# A nanobody against a doublecortin domain from Rozella allomycis

A glutamine on a loop, just ahead of a short strand, is the landmark of this site on a doublecortin domain-containing protein from Rozella allomycis. Nearby lie a second strand bearing isoleucines, an acidic loop and the C-terminal tail of the sequence used.

Target sequence: MPPSDVFSRLTNTSTYTGTHKEKLNALKKAEKPISIILFRNGDKNDQGYKLMVKNFRTFDQVLRCATENVKLITGPVKKIYKSDLKTRIRSIDEFQDGECYLCCSGEAPNPGRLPTAMKVENQ

Starting nanobody: DVQLQESGGGLVQAGGSLRLSCAASGSVDDFIMMGWWRQAPGKEREFVARILSNGRIRLADSVKGRFTISIDSAENTLALQMNRLKPEDTAVYYCFAALLRGYWGQGTQVTVSS

In silico complex, binder last:
Amino acid sequence: MPPSDVFSRLTNTSTYTGTHKEKLNALKKAEKPISIILFRNGDKNDQGYKLMVKNFRTFDQVLRCATENVKLITGPVKKIYKSDLKTRIRSIDEFQDGECYLCCSGEAPNPGRLPTAMKVENQ
Amino acid sequence: DVQLQESGGGLVQAGGSLRLSCAASGSVDDFIMMGWWRQAPGKEREFVARILSNGRIRLADSVKGRFTISIDSAENTLALQMNRLKPEDTAVYYCFAALLRGYWGQGTQVTVSS
């Protein structure tokens, strides 16, 4: 279907509805890289470490980066948990933008020493 | 490092309103998450509200319907509008923002009298 003069005017003028701009902004927002915050198990004062998920192709790469930057006293990062302290993340696709995750080595999460920013009620 | 400074606290009667602001030394559009926690005397710091970079909001059940969290890009601030305040809302309110690391503000006192 060839473009009409009306369509061209709509796309070339300020009278074109906000629909196109709104769609473009939504697409840009949907394409925004996912970033997460990783926290050290057992350290209430840990400030966390931001990780951009797109920089990694495998979950093992995430674990290596977390090991170098979260710096658990207990050893390398082997497990990553959601803020519920029960759900273990096992693949990159499970990460959600802006969410906090707890890093553990071989030990279980320590709710009594959870970093403060991870304490999100009814969450 | 990022510096966060809260303002807008004070003394208010029950049923009243306050608006808290958190000024950031970095752009509020660059944070992956910002939020508010509060700490009453003798209690641990508890969650109030957070907003993610994708616009998703979470509120604690105790403030749902009364508090609103927002980012004001023009003012470069995080805001917490607090309506229908109760004595139980009395606390020091802390701003939190996550950029490369998480940062806390120094807190602002909110006191709600009966």

Every structure and binding outcome described here came from computation, and none from experiment. Residues are numbered sequentially along each chain, not by an antibody scheme. A script chose the edits, and each candidate was built on and compared with the current lead, initially the starting nanobody.

## CDR3 along the glutamine loop and the strands

The first candidate combined L99->W and R101->Y in CDR3. The binder's L99 had only grazed target K50, while R101 lay against target Q47 and hydrogen-bonded to it. Predicted affinity was far lower. No reliable pose emerged, so the cause could have been added bulk, the loss of the arginine, or both.

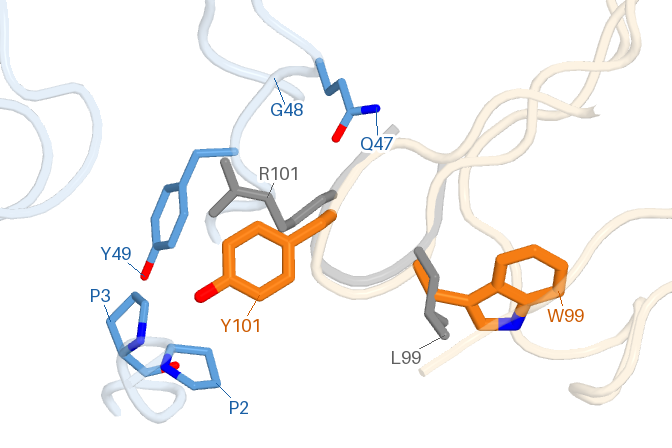
L99->W and R101->Y near target Q47, G48 and Y49, with old side chains in gray, new ones in orange and target residues in blue. Throughout, dashed lines are the polar contacts of just the one model drawn; a bond that most other predictions lack is treated as absent in the text.

Next came F96->W with G102->D. The binder's F96 rested on target A117, and the backbone of G102 hydrogen-bonded to Q47. The pair was expected to hurt badly, and the model could not place the nanobody with confidence. A glycine held so close to the target may have no room for a side chain, though the tryptophan could also have contributed.

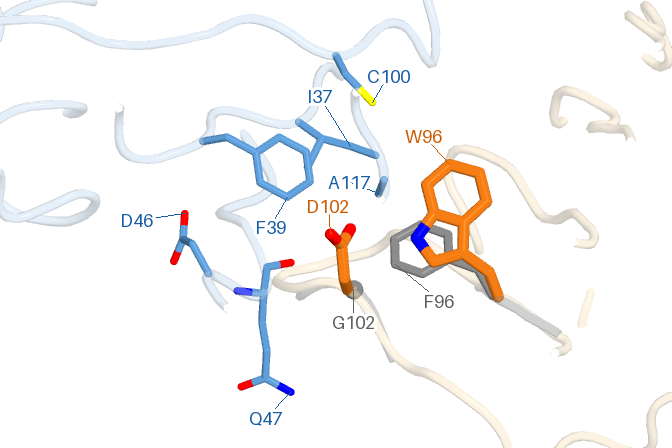
F96->W and G102->D, laid onto the earlier pose, with target I37, F39, Q47 and A117.

L99->E and L100->N replaced two binder leucines, the first brushing target K50 and the second sharing a backbone hydrogen bond with it. Predicted affinity was higher, and this became the current lead. The new residues made the same contacts as the old, which left the gain unexplained. Polar side chains may have suited exposed positions beside a lysine, but no salt bridge appeared.

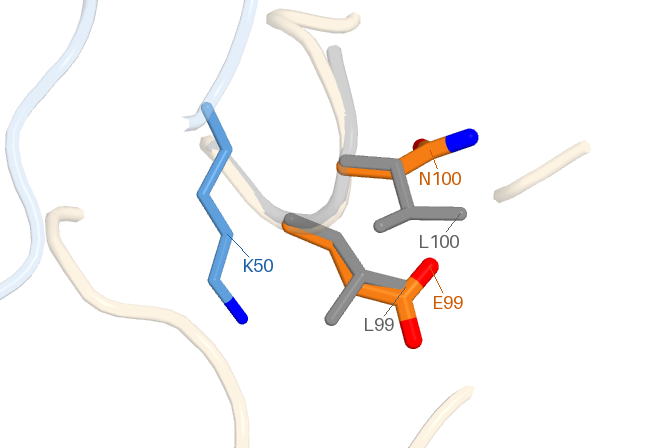
L99->E and L100->N beside target K50.

A98->V added two methyl groups to a binder residue that sat against target I37. On its own, it raised predicted affinity by a large margin and was carried forward. The valine still met I37, the binder's M33 now joined it there, and W104 settled against target Q47. Binder S53 lost a hydrogen bond to target D97, and R101 stopped leaning on Q47. The branched side chain probably filled space that alanine had left open, tightening a hydrophobic cluster around the isoleucine.

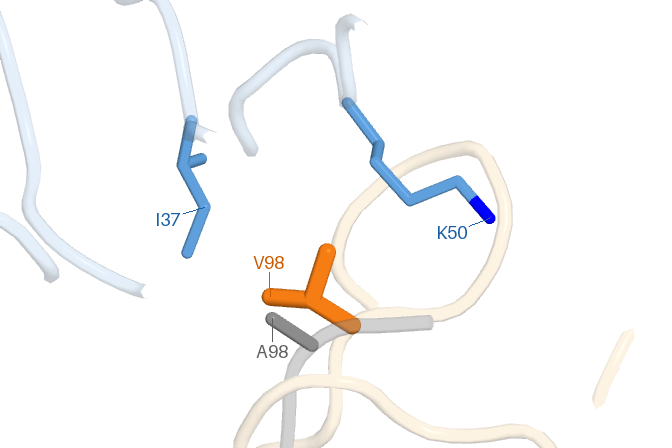
A98->V with target I37 and K50.

The following candidate carried M33->Y, F96->W and Y103->T. These binder positions had touched, respectively, target I37, A117 and, faintly, Q47. Predicted affinity fell steeply. The larger rings did reach further, Y33 to target C100 and W96 to I37 and F39, while T103 stayed marginal. However, binder G102 lost one hydrogen bond to Q47, W37 lost its bond to the T116 backbone, and W104 came away from Q47. The extra bulk may have pried neighbouring contacts apart, although no single edit could be blamed.

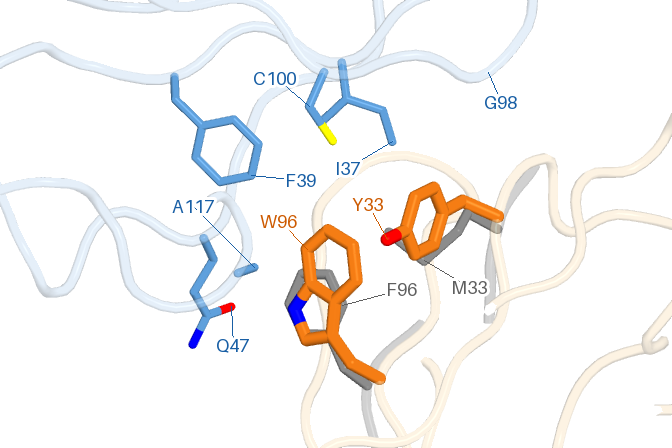
M33->Y and F96->W among target I37, F39, Q47, C100 and A117.

## CDR1, CDR2 and the acidic loop

I32->L altered a CDR1 residue lying across target S35, I37 and K50, and L52->F a CDR2 residue resting on target G98. Predicted affinity was essentially unchanged, so the current lead stayed. The leucine added a contact with target I36, the phenylalanine remained on G98, and the salt bridge to target E99 passed from binder R50 to R56. Both positions seemed to accept another hydrophobic shape.

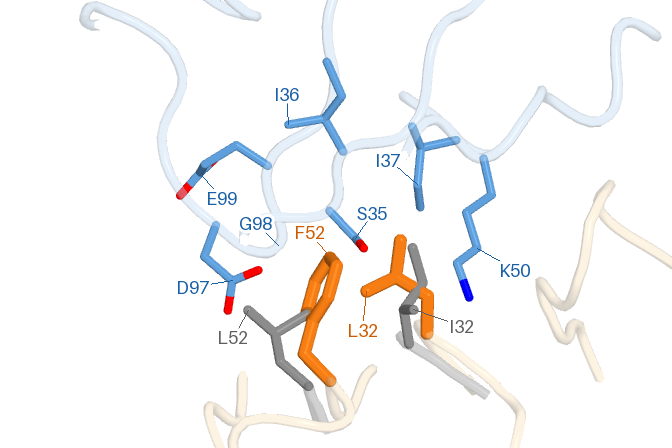
I32->L and L52->F with target S35, I36, I37, K50 and the D97 to E99 loop.

R56->F was paired with G102->H. The binder's R56 had no persistent contact in the current lead, whereas G102 was bonded through its backbone to target Q47. These edits were expected to hurt severely, and they left no dependable pose. Suspicion fell on the glycine, whose replacement had now twice accompanied this result, though never alone.

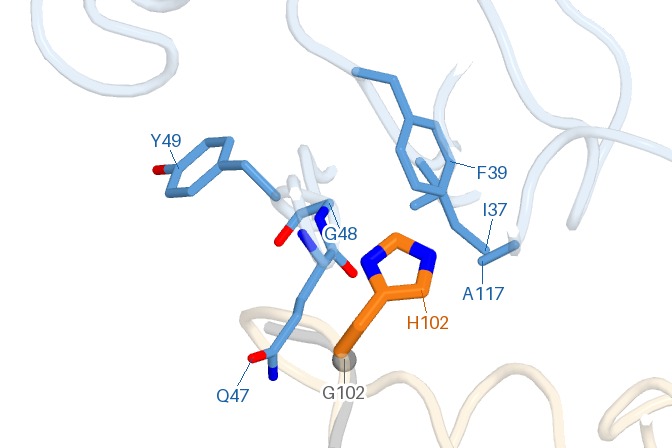
G102->H, laid onto the earlier pose, with target F39, Q47, G48 and Y49.

Another candidate joined I32->F, N100->V and Y103->R. The binder's I32 covered target S35, I37 and K50, N100 held the backbone bond to K50, and Y103 hardly reached Q47. The set was expected to help, and all three edits entered the current lead. F32 extended to target G98, and V100 kept the backbone bond while gaining contact with target Y49; R103 remained peripheral. Binder R56 formed a salt bridge with target D97, as R50 lost its bridge to target E99. Broader nonpolar coverage was a plausible reason, but the credit could not be divided.

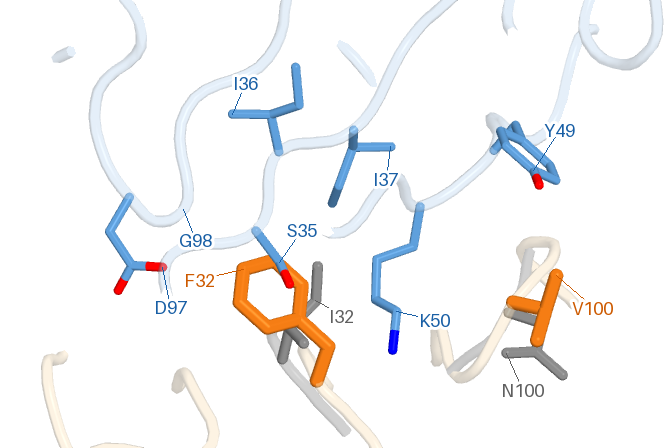
I32->F and N100->V with target S35, I37, Y49, K50 and G98.

F32->E put a charge where the binder's new ring had spanned target S35, I37, K50 and G98. Predicted affinity was lower. The glutamate kept the first three contacts but lost G98 and sat close to target D97, whose salt bridge with binder R56 disappeared. Repulsion between the two acids and poorer cover for I37 probably outweighed any attraction to K50.

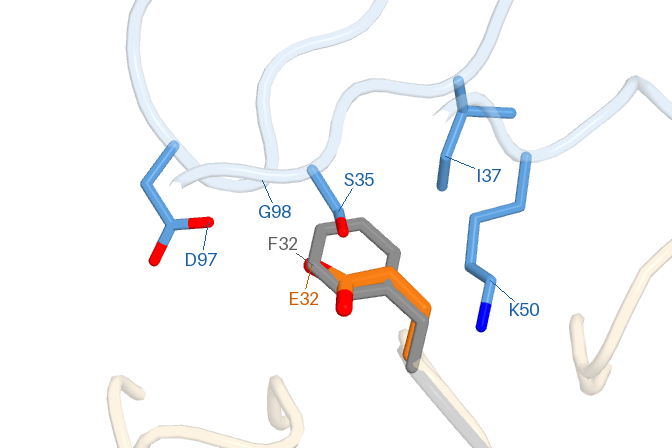
F32->E, with the old binder laid onto the new pose, near target S35, I37, K50, D97 and G98.

Three CDR2 edits followed: R50->Y, R56->I and L59->P. The binder's R56 had gripped target D97 by a salt bridge and a hydrogen bond to its backbone, while R50 just reached G98 and L59 just reached N122. The result was a much lower predicted affinity. Y50 found target V120, but I56 and P59 made no lasting contact, and binder R58 lost its salt bridge to target E99. Removing two positive charges opposite an acidic loop was a likely cost, and the proline may also have strained the backbone.

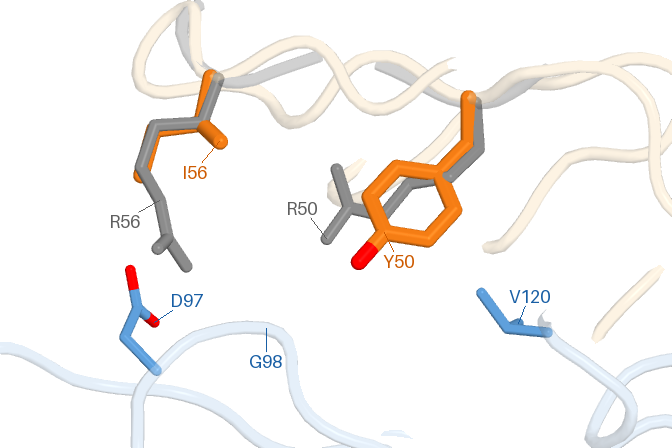
R50->Y and R56->I with target D97, G98 and V120.

## The strand edge and its flanking loops

R101->S shortened a CDR3 residue that by now lay along target Y49 and hydrogen-bonded to the backbone of N69. This single edit was expected to hurt greatly. The serine only skimmed target G48 and Y49. Arginine apparently supplied both a long surface to lay against the ring and a hydrogen-bond donor able to reach the helix beyond, and serine was too short for either.

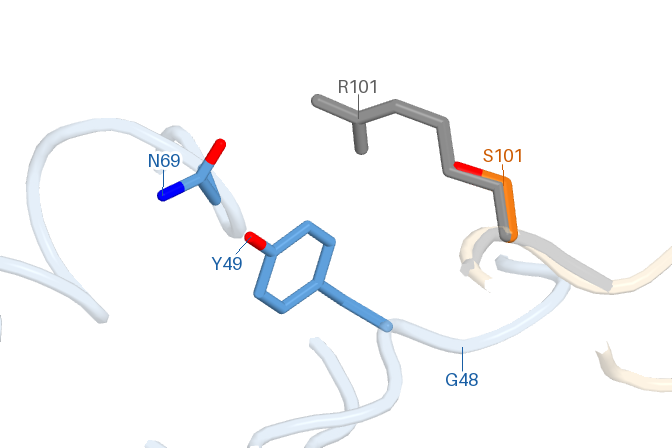
R101->S with target G48, Y49 and N69.

R50->S and R56->Y changed the binder arginines that grazed target G98 and bonded to D97. Predicted affinity dropped sharply. Neither replacement held a contact, and binder R58 slipped off target N122. Two different ways of neutralizing this pair had now fared alike, the present one without a proline. That suggested the acidic loop favored positive charge opposite it, without showing which arginine mattered more.

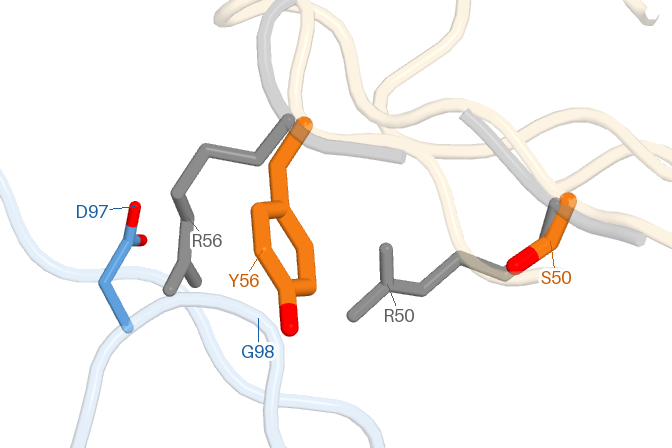
R50->S and R56->Y facing target D97 and G98.

L59->P was then combined with G102->A. The binder's L59 was barely in reach of target N122, while G102 made backbone hydrogen bonds with both Q47 and G48. Predicted affinity was far lower, with no trustworthy pose. Since the proline had earlier been compatible with a defined pose, the alanine was the likelier cause. Even a methyl group may have crowded the target or disfavored a backbone shape that glycine adopts easily.

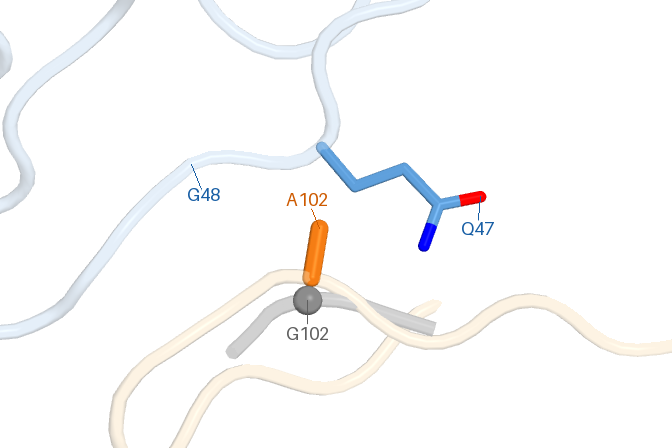
G102->A, laid onto the earlier pose, against target Q47 and G48.

With L52->I and G102->K, the binder residues changed were the leucine on target G98 and the glycine bonded to Q47 and G48. The combination was expected to hurt heavily, and again no convincing complex formed. Isoleucine for leucine was the milder change, so the lysine probably accounted for most of the loss.

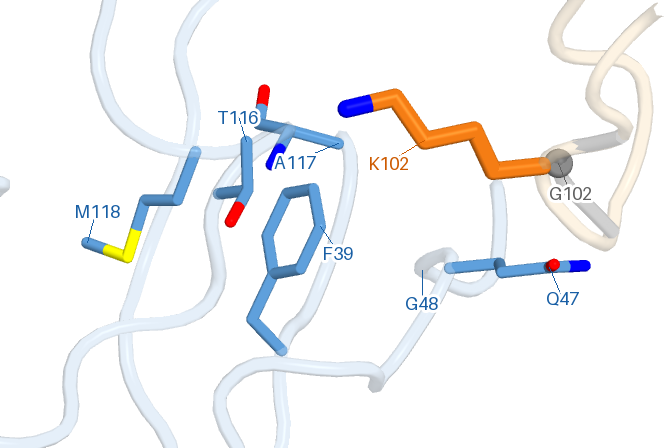
G102->K, laid onto the earlier pose, among target F39, Q47, G48, T116 and A117.

F32->L trimmed the binder ring that covered target S35, I37, K50 and G98. It made no appreciable difference to predicted affinity, and the current lead was kept. Leucine preserved all those contacts and added target I36, although binder R56 lost its salt bridge to D97 and V100 left Y49. The position evidently did not need an aromatic ring, only a suitable nonpolar side chain.

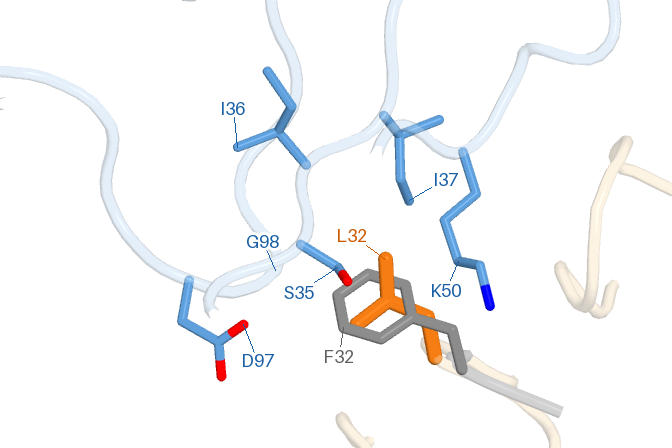
F32->L over target S35, I36, I37, K50 and G98.

## The tail and the rim of the site

R58->H, V100->L and G102->S came together. The binder's R58 formed a salt bridge with target E99 and lay along V120, E121 and N122 of the tail. V100 touched target Y49 and bonded to the K50 backbone, and G102 was paired with Q47 and G48. Predicted affinity was much lower, and the pose was too uncertain to read. Leucine had occupied position 100 in the starting design, so it was an unlikely culprit. The result matched the other glycine replacements, though losing R58 may have added to it.

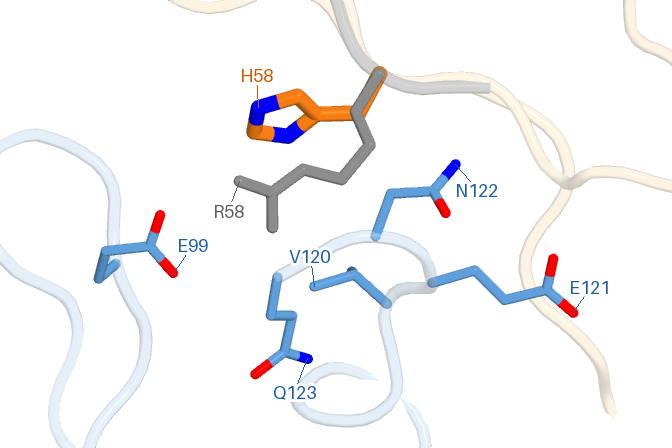
R58->H, laid onto the earlier pose, with target E99 and V120 to Q123.

L52->F was tried alone, at the binder position resting on target G98. Predicted affinity stayed about level, and the edit was not kept. The ring sat on G98 as the leucine had. Binder F32 gained target I36, and E46 and F47 gained contacts with N122, while F47 left E121 and both R56 and R58 lost their salt bridges. These shifts may have cancelled out, or the individual bridges may have been worth little.

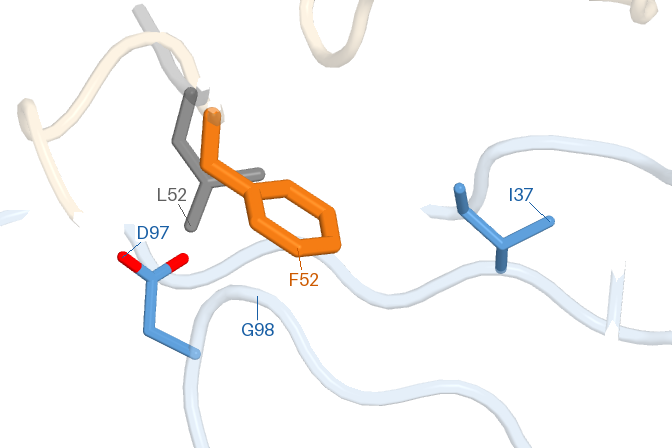
L52->F with target I37, D97 and G98.

R103->H changed a binder residue that only brushed target Q47. It was expected neither to help nor to hurt, leaving the current lead in place. The histidine was just as marginal, and binder F47 and R58 each shed a contact with the tail. The side chain at this position appeared to contribute little.

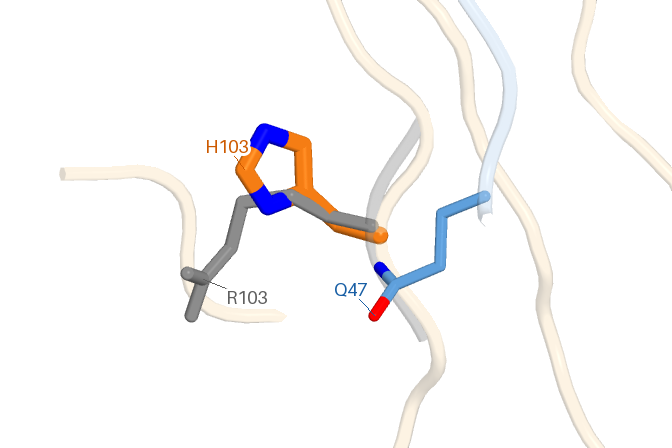
R103->H near target Q47.

F32->L was also paired with V100->S. The binder's F32 spanned target S35, I37, K50 and G98, and V100 met Y49 while bonding to the K50 backbone. Predicted affinity was comparable to that of the current lead, which was retained. Leucine again added target I36, and binder R56 again lost its salt bridge. Serine gave up Y49 but kept the backbone bond, suggesting that position 100 worked mainly through its main chain.

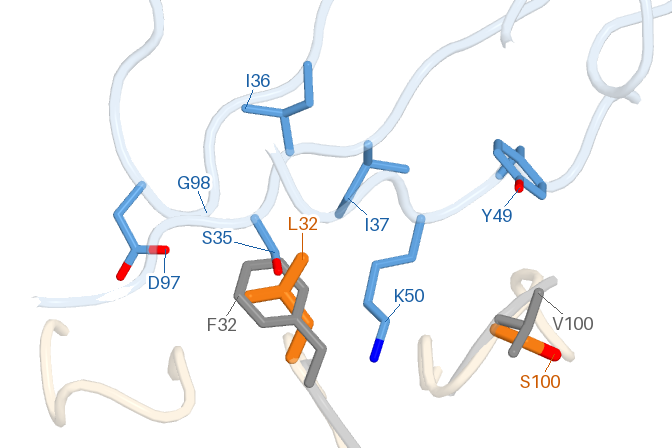
F32->L and V100->S with target S35, I37, Y49, K50 and G98.

## The interface as a whole

The best design overall was the candidate that introduced F32, V100 and R103. Relative to the start it carried I32->F, A98->V, L99->E, L100->V and Y103->R. Its predicted affinity was far higher, and its interface was modelled with confidence.

Final nanobody: DVQLQESGGGLVQAGGSLRLSCAASGSVDDFFMMGWWRQAPGKEREFVARILSNGRIRLADSVKGRFTISIDSAENTLALQMNRLKPEDTAVYYCFAVEVRGRWGQGTQVTVSS

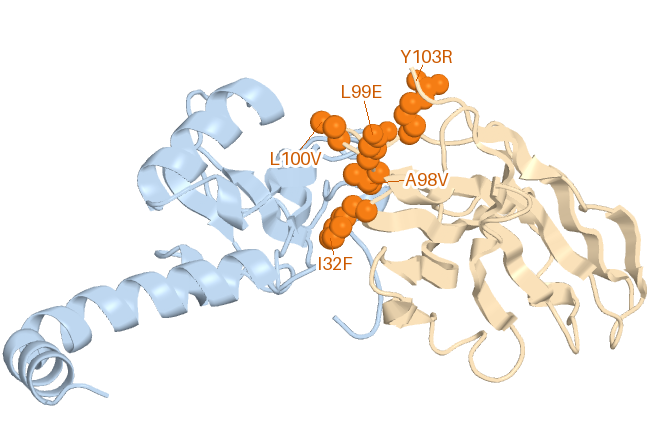
The whole final complex, with the target in pale blue, the binder in pale orange and side chains that differ from the start as orange spheres.

The predictions favored a CDR3 lying backbone to backbone with target Q47, G48 and K50. That meant glycine at binder position 102: every candidate replacing it lost a reliable pose, although each carried other edits too. They also favored arginine at 101, reaching target Y49 and N69, and valine over alanine at 98, against target I37. Single edits supported both preferences.

Around that core, the models preferred a hydrophobic residue at binder position 32, with phenylalanine and leucine about equal, and arginines in CDR2 facing target D97 and E99. Positions 52, 100 and 103 tolerated some variety. Framework residues W37, R45, F47 and W104 covered the target stretch from T116 to E121, but were never edited. The changes to avoid, as predicted, were any side chain at 102, a short one at 101, an acid at 32, removal of R50 and R56 together, and probably larger rings at 33 and 96.